# Mutations in a minibinder against a thioredoxin domain-containing protein

The target is a thioredoxin domain-containing protein from Bacteria candidate phyla.

Target sequence: MKIIKIGAKWCPGCIVMKPRWKEIEEKDTALKTVYYDFDENKKEIQEYVKKGSNLPVFIFIGEDGKELERLQGEVTAEILLGLIKKYKNK

Starting binder sequence: NVEEAFRRLKRLLRRLKNAKSIAEKARIYRQIIRHLRKDESYIEAYLSLSDEDRAFLSNAGFSLYEADENGDGEFRAEFASDEEFEEQ

All structures and effects described here are a structural model's predictions, plausible but untested by experiment.

## Ile43→Met + Tyr46→Phe + Phe79→Glu

The binder's Ile43 rests on target Val16, and Phe79 on Lys9 and Trp10. Its Tyr46 touches Pro12 and Val16 and hydrogen-bonds to Glu74. What happens when all three change?

Result: Predicted affinity is lower, so the starting design remains the parent, the best design so far. Met43 adds target Ile15, but Phe46 lacks the hydroxyl that reached Glu74, and Glu79 makes no lasting contact. Either loss could be responsible.

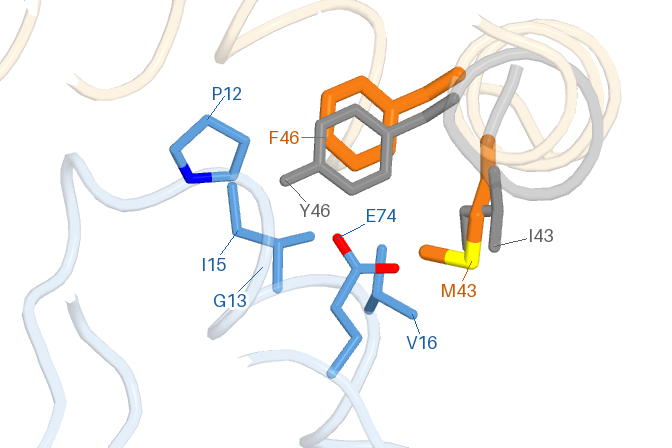
Tyr46→Phe and Ile43→Met near target Pro12, Ile15, Val16 and Glu74, with old side chains gray, new ones orange and target residues blue. The close-ups each come from a single predicted structure, whose polar contacts are dashed; the text goes by what most predictions agree on, which may be fewer bonds.

## Gly61→Trp + Phe62→Tyr + Phe79→Leu

In the binder's fourth helix, Gly61 grazes target Trp10, while Phe62 contacts Trp10, Phe38, Gly52, Ser53 and Leu55. How does enlarging both, while shrinking Phe79, play out?

Result: Computed binding goes down, and the parent stays. Trp61 and Leu79 touch target Trp10, but Tyr62 leaves it to hydrogen-bond with the backbone of Ser53 and Asn54. Binder Phe75 loses Trp10 too. Disturbed packing around this ring may outweigh two salt bridges gained elsewhere.

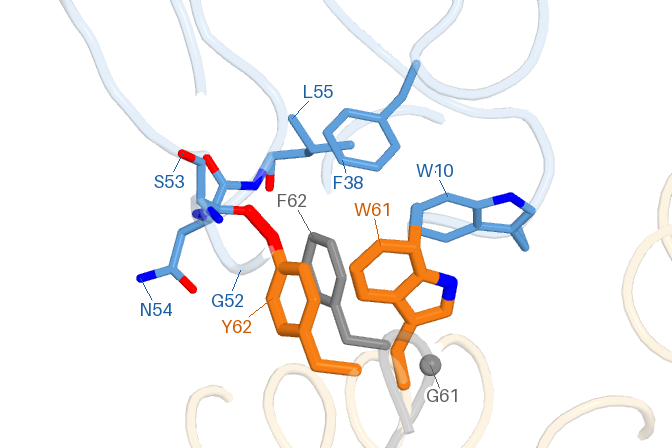
Phe62→Tyr and Gly61→Trp beside target Trp10, Phe38 and Gly52 through Leu55.

## Arg37→Asn + Arg76→Glu + Phe79→Gln

Binder Arg37 hydrogen-bonds to the backbone of target Lys9 and lies against Ile15. Arg76 brushes Asp39, and Phe79 covers Lys9 and Trp10. What do these polar replacements do?

Result: The set is predicted to weaken binding and is dropped. Asn37 keeps only target Ile15, while Glu76 and Gln79 have no stable partner. Likely costs include lost nonpolar cover for Trp10 and an acid placed near Asp39.

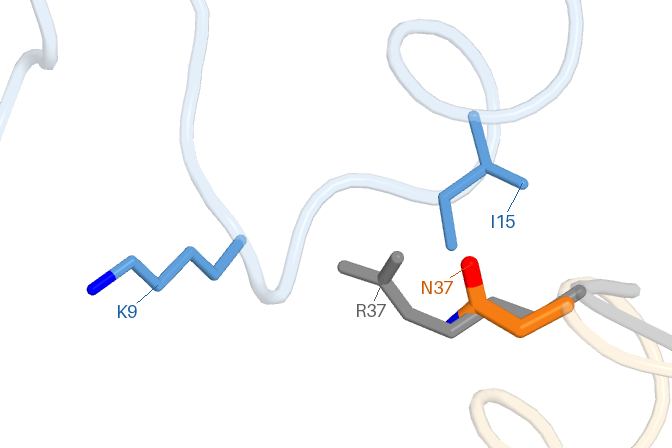
Arg37→Asn with target Lys9 and Ile15.

## Glu69→Lys + Phe75→Tyr + Ala80→Gly

The binder's Glu69 forms salt bridges with target Lys42 and Lys51, Phe75 leans on Trp10, and Ala80 just reaches Lys9. What follows from a charge reversal and two smaller changes?

Result: Predicted affinity is lower, leaving the parent in place. None of the new residues holds a contact, the binder shifts, and its Phe62 and Tyr65 lose target Phe38. Repulsion between Lys69 and the target's lysines is one plausible cause.

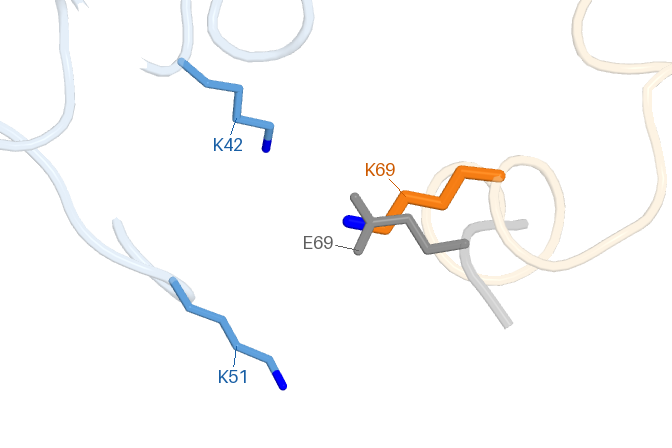
Glu69→Lys with target Lys42 and Lys51.

## Tyr29→Gly

Tyr29, in the binder's second helix, sits against target Trp10 and Pro12 and hydrogen-bonds to the Trp10 backbone. What if its side chain is removed?

Result: This mutation is predicted to be very harmful and is discarded. The model cannot place the binder reliably, so the new contacts are unknown. Glycine probably leaves a gap beside target Pro12 and may also loosen the helix.

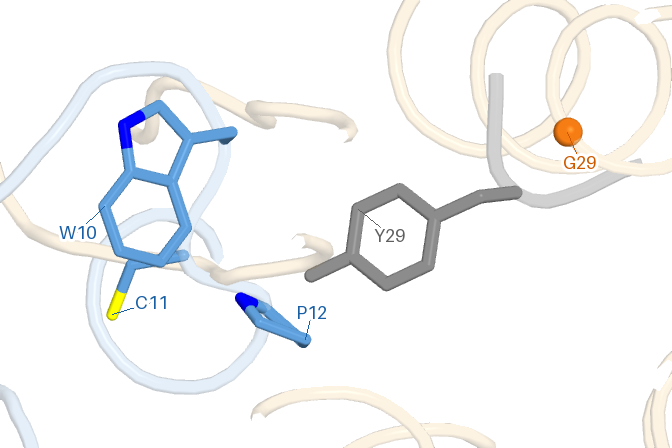
Tyr29→Gly, overlaid on the parent's pose, with target Trp10, Cys11 and Pro12.

## Tyr46→Arg

Tyr46, in the binder's third helix, spans target Pro12, Val16 and Glu74, hydrogen-bonding to the last. How does a positive charge fare here?

Result: Computed binding goes down sharply, and tyrosine stays. Arg46 forms a salt bridge with target Glu74 and still touches Pro12 and Val16, but the binder's Phe62 loses Phe38 and its Glu69 loses Lys42. A flexible charged chain probably fits this largely nonpolar patch less well than a flat ring.

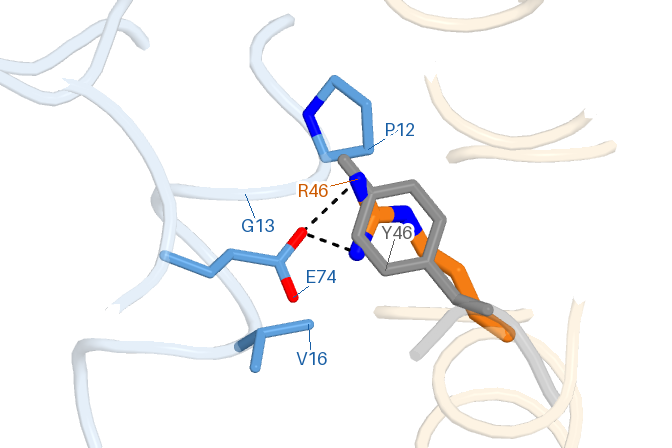
Tyr46→Arg among target Pro12, Gly13, Val16 and Glu74.

## Tyr65→Asn

Binder Tyr65, in the fourth helix, lies against target Trp10, Phe38 and Asp39 and hydrogen-bonds to Lys42. What does a short amide do in its place?

Result: Predicted affinity is higher, and this variant becomes the parent. Asn65 hydrogen-bonds to target Trp10 and Asp39 while still resting on Trp10. Binder Arg76 now forms a salt bridge with Asp39, suggesting that the smaller residue both suits this polar edge and makes room for a neighbor.

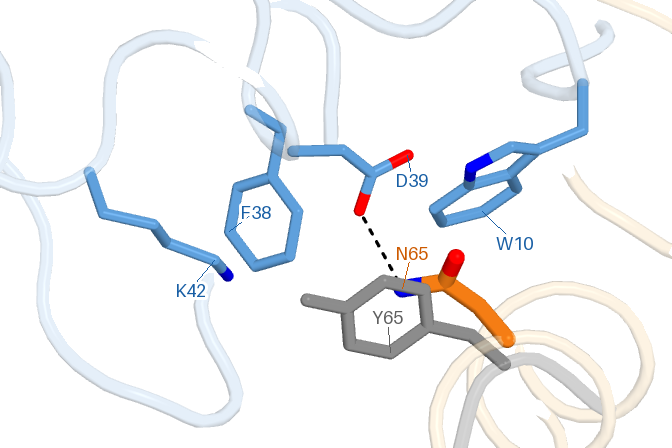
Tyr65→Asn with target Trp10, Phe38, Asp39 and Lys42.

## Gln31→Glu + Leu47→Phe + Ala80→Asn

The binder's Gln31 has no regular target partner, Leu47 touches Val16, and Ala80 grazes Lys9. What is the effect of changing them together?

Result: The trio is predicted to weaken binding greatly and is not kept. Phe47 reaches target Val16, Arg20 and Glu74, Glu31 stays out of contact, and Asn80 skims Lys9 and Glu40. These contacts do not explain the drop, though the ring may be too bulky.

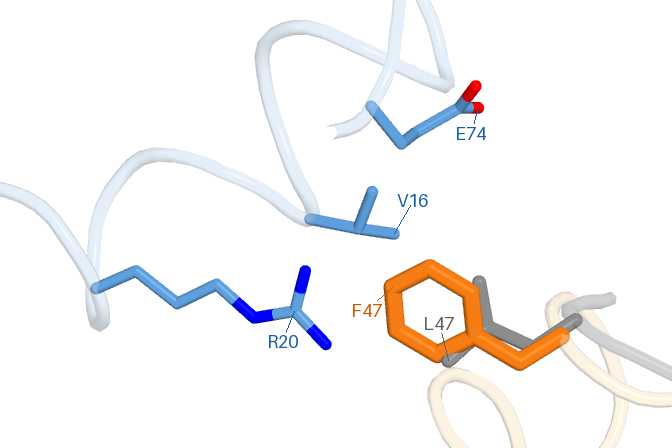
Leu47→Phe facing target Val16, Arg20 and Glu74.

## Phe62→Arg + Gly73→Thr + Glu87→Asn

Binder Phe62 now contacts target Trp10, Phe38, Asn54 and Leu55, while Gly73 and Glu87 have no consistent partner. How does this combination compare with the parent?

Result: Computed binding goes up, and all three mutations carry forward. Arg62 lies along target Gly52 and hydrogen-bonds to Asn54, Thr73 stays clear, and Asn87 brushes Lys18. Arginine may suit this loop's polar groups, but its share of the gain is not isolated.

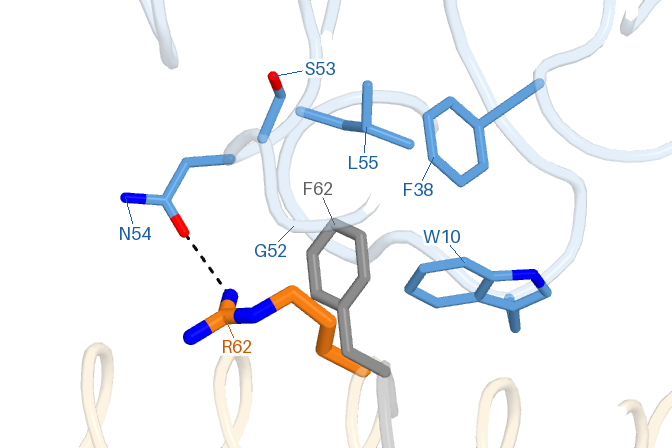
Phe62→Arg beside target Trp10, Phe38 and Gly52 through Leu55.

## Ile33→Met + Tyr46→Arg + Arg76→Phe

The binder's Ile33 nestles against target Trp10, Pro12 and Ile15. Tyr46 bridges Pro12, Val16 and Glu74, and Arg76 pairs with Asp39. What comes of replacing all three?

Result: Predicted affinity is much lower, so the parent stands. Met33 adds target Cys11, and Arg46 pairs with Glu74 but loses Val16. Phe76 touches Lys9, Asp39 and Glu40 but cannot form a salt bridge. Arg46 is a likely contributor, given its predicted harm alone.

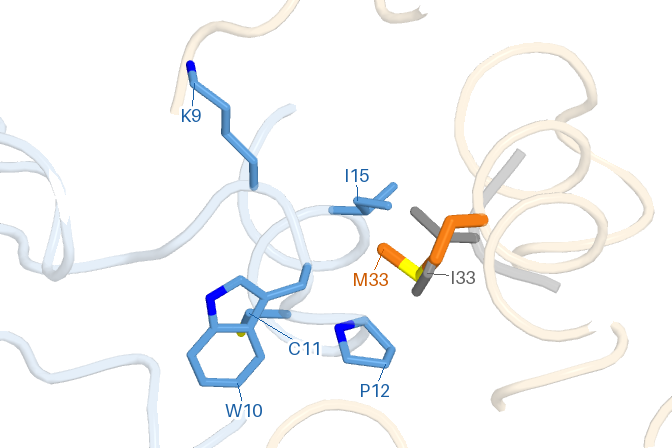
Ile33→Met with target Lys9 through Pro12 and Ile15.

## Tyr29→Met + Ile33→Leu + Phe79→Leu

Binder Tyr29 touches target Trp10 and hydrogen-bonds to its backbone. Ile33 meets Trp10, Pro12 and Ile15, and Phe79 meets Lys9 and Trp10. How do these nonpolar substitutions perform?

Result: Together they are predicted to strengthen binding, giving a new parent. Met29 settles on target Pro12, and both leucines keep their predecessors' partners. Binder Ile43, Tyr46 and Leu47 gain Val16, Gly13 and Glu74, respectively. Closer nonpolar fit may offset the hydrogen bonds lost at binder positions 29, 37 and 62. Position 29 thus seems to need bulk more than a hydroxyl.

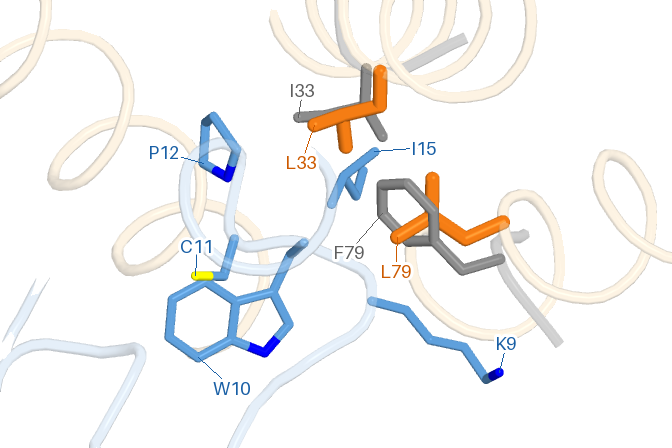
Ile33→Leu and Phe79→Leu around target Lys9 through Pro12 and Ile15.

## Leu33→Tyr + Tyr46→Asn + Arg76→Asn

The binder's Leu33 contacts target Trp10, Pro12 and Ile15, Tyr46 covers Pro12, Gly13, Val16 and Glu74, and Arg76 pairs with Asp39. What happens with one larger residue and two smaller ones?

Result: Computed binding goes down steeply, and the variant is set aside. Tyr33 adds a hydrogen bond to the target's Trp10 backbone, but both asparagines make only glancing contact, and binder Met29 and Leu36 lose Pro12. Crowding at position 33 and lost reach at 46 and 76 could all contribute.

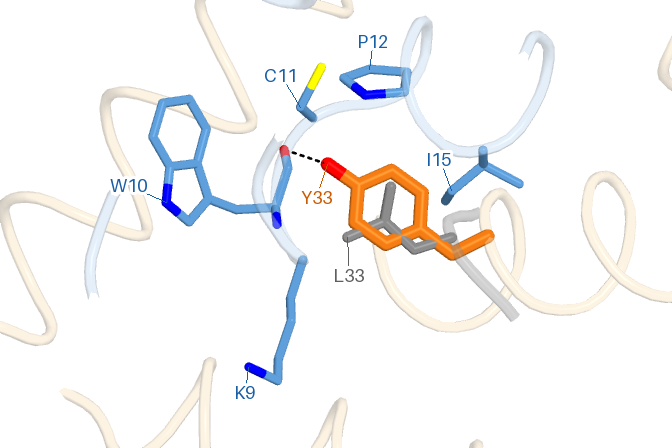
Leu33→Tyr against target Lys9 through Pro12 and Ile15.

## Glu83→Pro

Glu83, in the binder's fifth helix, forms a salt bridge with target Lys9. What does proline do here?

Result: The mutation is predicted to be harmful, so Glu83 remains. Pro83 has no lasting contact, and binder Tyr46 and Leu47 lose target Gly13 and Glu74, respectively. The cost could come from the missing charge pair or from proline distorting the helix.

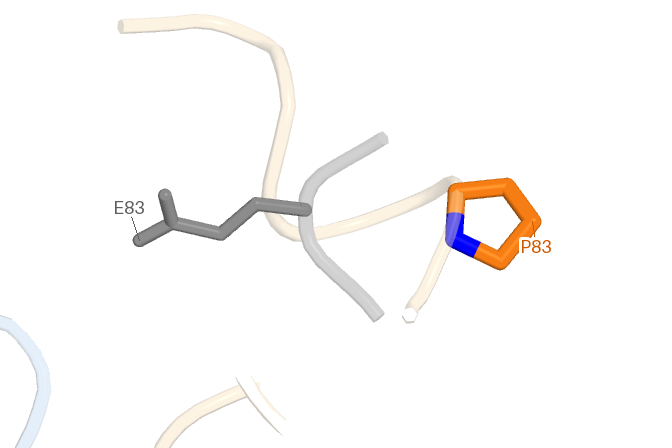
Glu83→Pro, with the old binder overlaid on the new pose and no target residue near enough to draw.

## Leu36→Tyr + Arg62→Gln + Leu79→Glu

Binder Leu36 rests on target Pro12 and Ile15, and Leu79 on Lys9 and Trp10. Arg62 touches Trp10 and Gly52 and hydrogen-bonds to the backbone of Lys51 and Ser53. How does this set fare?

Result: Predicted affinity is far lower, and the parent is retained. No dependable pose emerges, so explanations are tentative. Tyr36 may crowd target Pro12, Gln62 may fall short of the loop, and Glu79 puts charge beside Trp10.

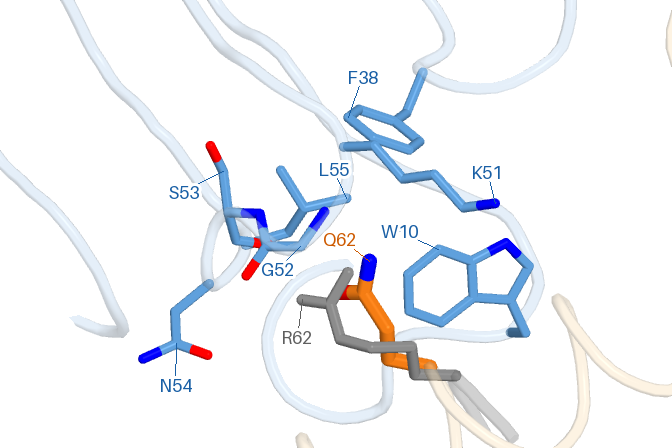
Arg62→Gln with target Trp10, Phe38 and Lys51 through Leu55.

## Leu47→Met

Leu47, in the binder's third helix, touches target Val16 and Glu74. What changes with an unbranched side chain?

Result: The swap is predicted to be harmless but no real gain, so leucine stays. Met47 keeps both partners, although binder Tyr46 loses target Gly13. Similar size and nonpolar character probably make the two interchangeable.

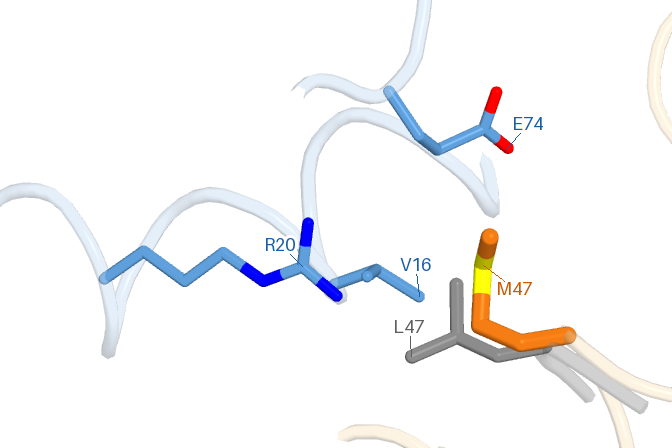
Leu47→Met near target Val16, Arg20 and Glu74.

## Leu33→Lys + Arg54→Glu + Arg62→Met

The binder's Leu33 sits on target Trp10, Pro12 and Ile15, its Arg54 grazes Glu74, and Arg62 hydrogen-bonds to the Lys51 and Ser53 backbone. What does rearranging these charges do?

Result: It is predicted to weaken binding severely, and none of it is kept. The binder's placement is too uncertain to assign contacts. Lys33 would bring charge into a nonpolar patch, Glu54 could repel target Glu74, and Met62 cannot donate arginine's hydrogen bonds.

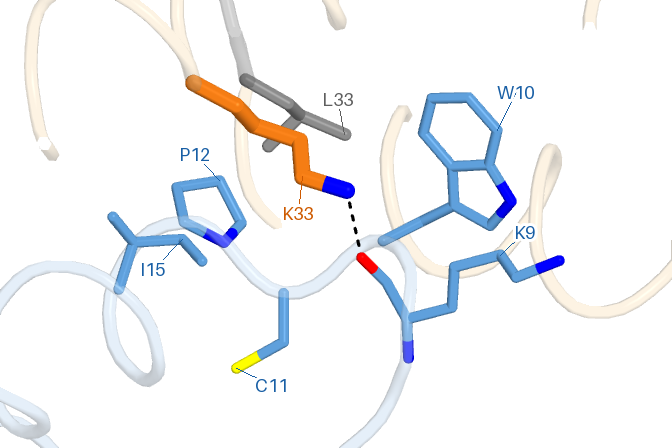
Leu33→Lys with target Lys9 through Pro12 and Ile15.

## Asn18→Arg

Asn18, in the binder's first helix, has no persistent contact with the target. What is the effect of a longer, charged residue?

Result: Computed binding is essentially unchanged, and the parent stays. Arg18 finds no partner either, as expected for a position away from the interface.

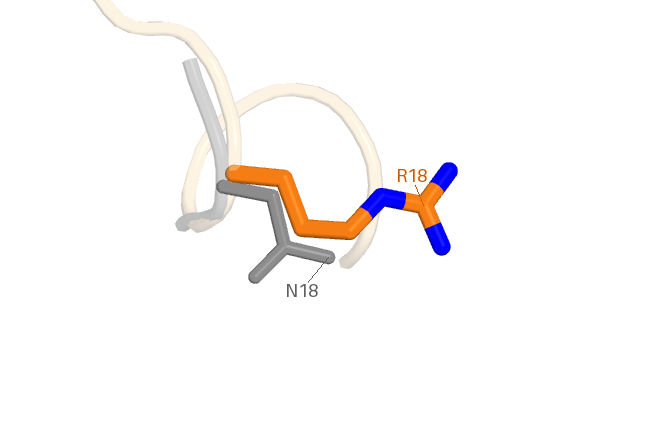
Asn18→Arg, with no target residue near enough to draw.

## What does this target want from a binder?

The best design carries Tyr29→Met + Ile33→Leu + Phe62→Arg + Tyr65→Asn + Gly73→Thr + Phe79→Leu + Glu87→Asn. Its modelled interface is confident, and its predicted affinity is much higher than the starting design's.

Final binder sequence: NVEEAFRRLKRLLRRLKNAKSIAEKARIMRQILRHLRKDESYIEAYLSLSDEDRAFLSNAGRSLNEADENGDTEFRAELASDEEFENQ

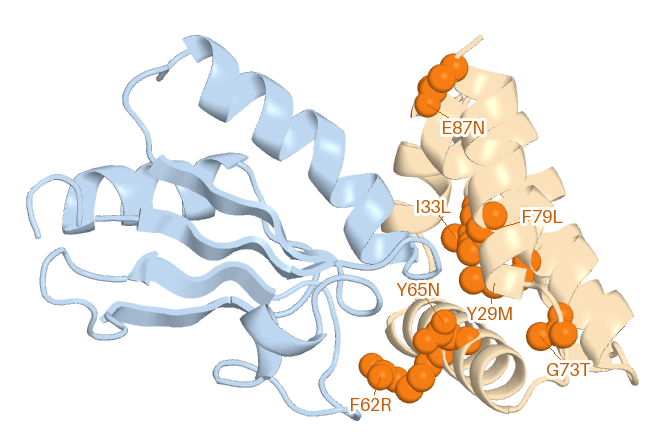
The final complex, with the target pale blue, the binder pale orange and side chains that differ from the start as orange spheres.

The predictions favor nonpolar cover for target Trp10, Pro12, Ile15 and Val16, supplied by binder Met29, Leu33, Leu36, Ile43, Phe75 and Leu79, with leucine or methionine at 47. They favor tyrosine at 46, whose ring covers target Pro12 and Val16 while its hydroxyl reaches Glu74.

Around that patch, they favor matched polar groups: binder Asn65 for target Trp10 and Asp39, Arg76 for Asp39, Glu83 for Lys9, and Arg62 for the Lys51 and Ser53 backbone. Binder Glu69 is less clearly useful, since it ends up near the like-charged Asp39.

The predictions argue against glycine at binder position 29, arginine at 46 and proline at 83, each tested alone. Charge or a large ring at 33, rings at 36 or 47, lysine at 69 and polar residues at 79 also look unfavorable, though only in combinations. An added salt bridge or hydrogen bond does not guarantee higher predicted affinity, especially where it disturbs the nonpolar packing.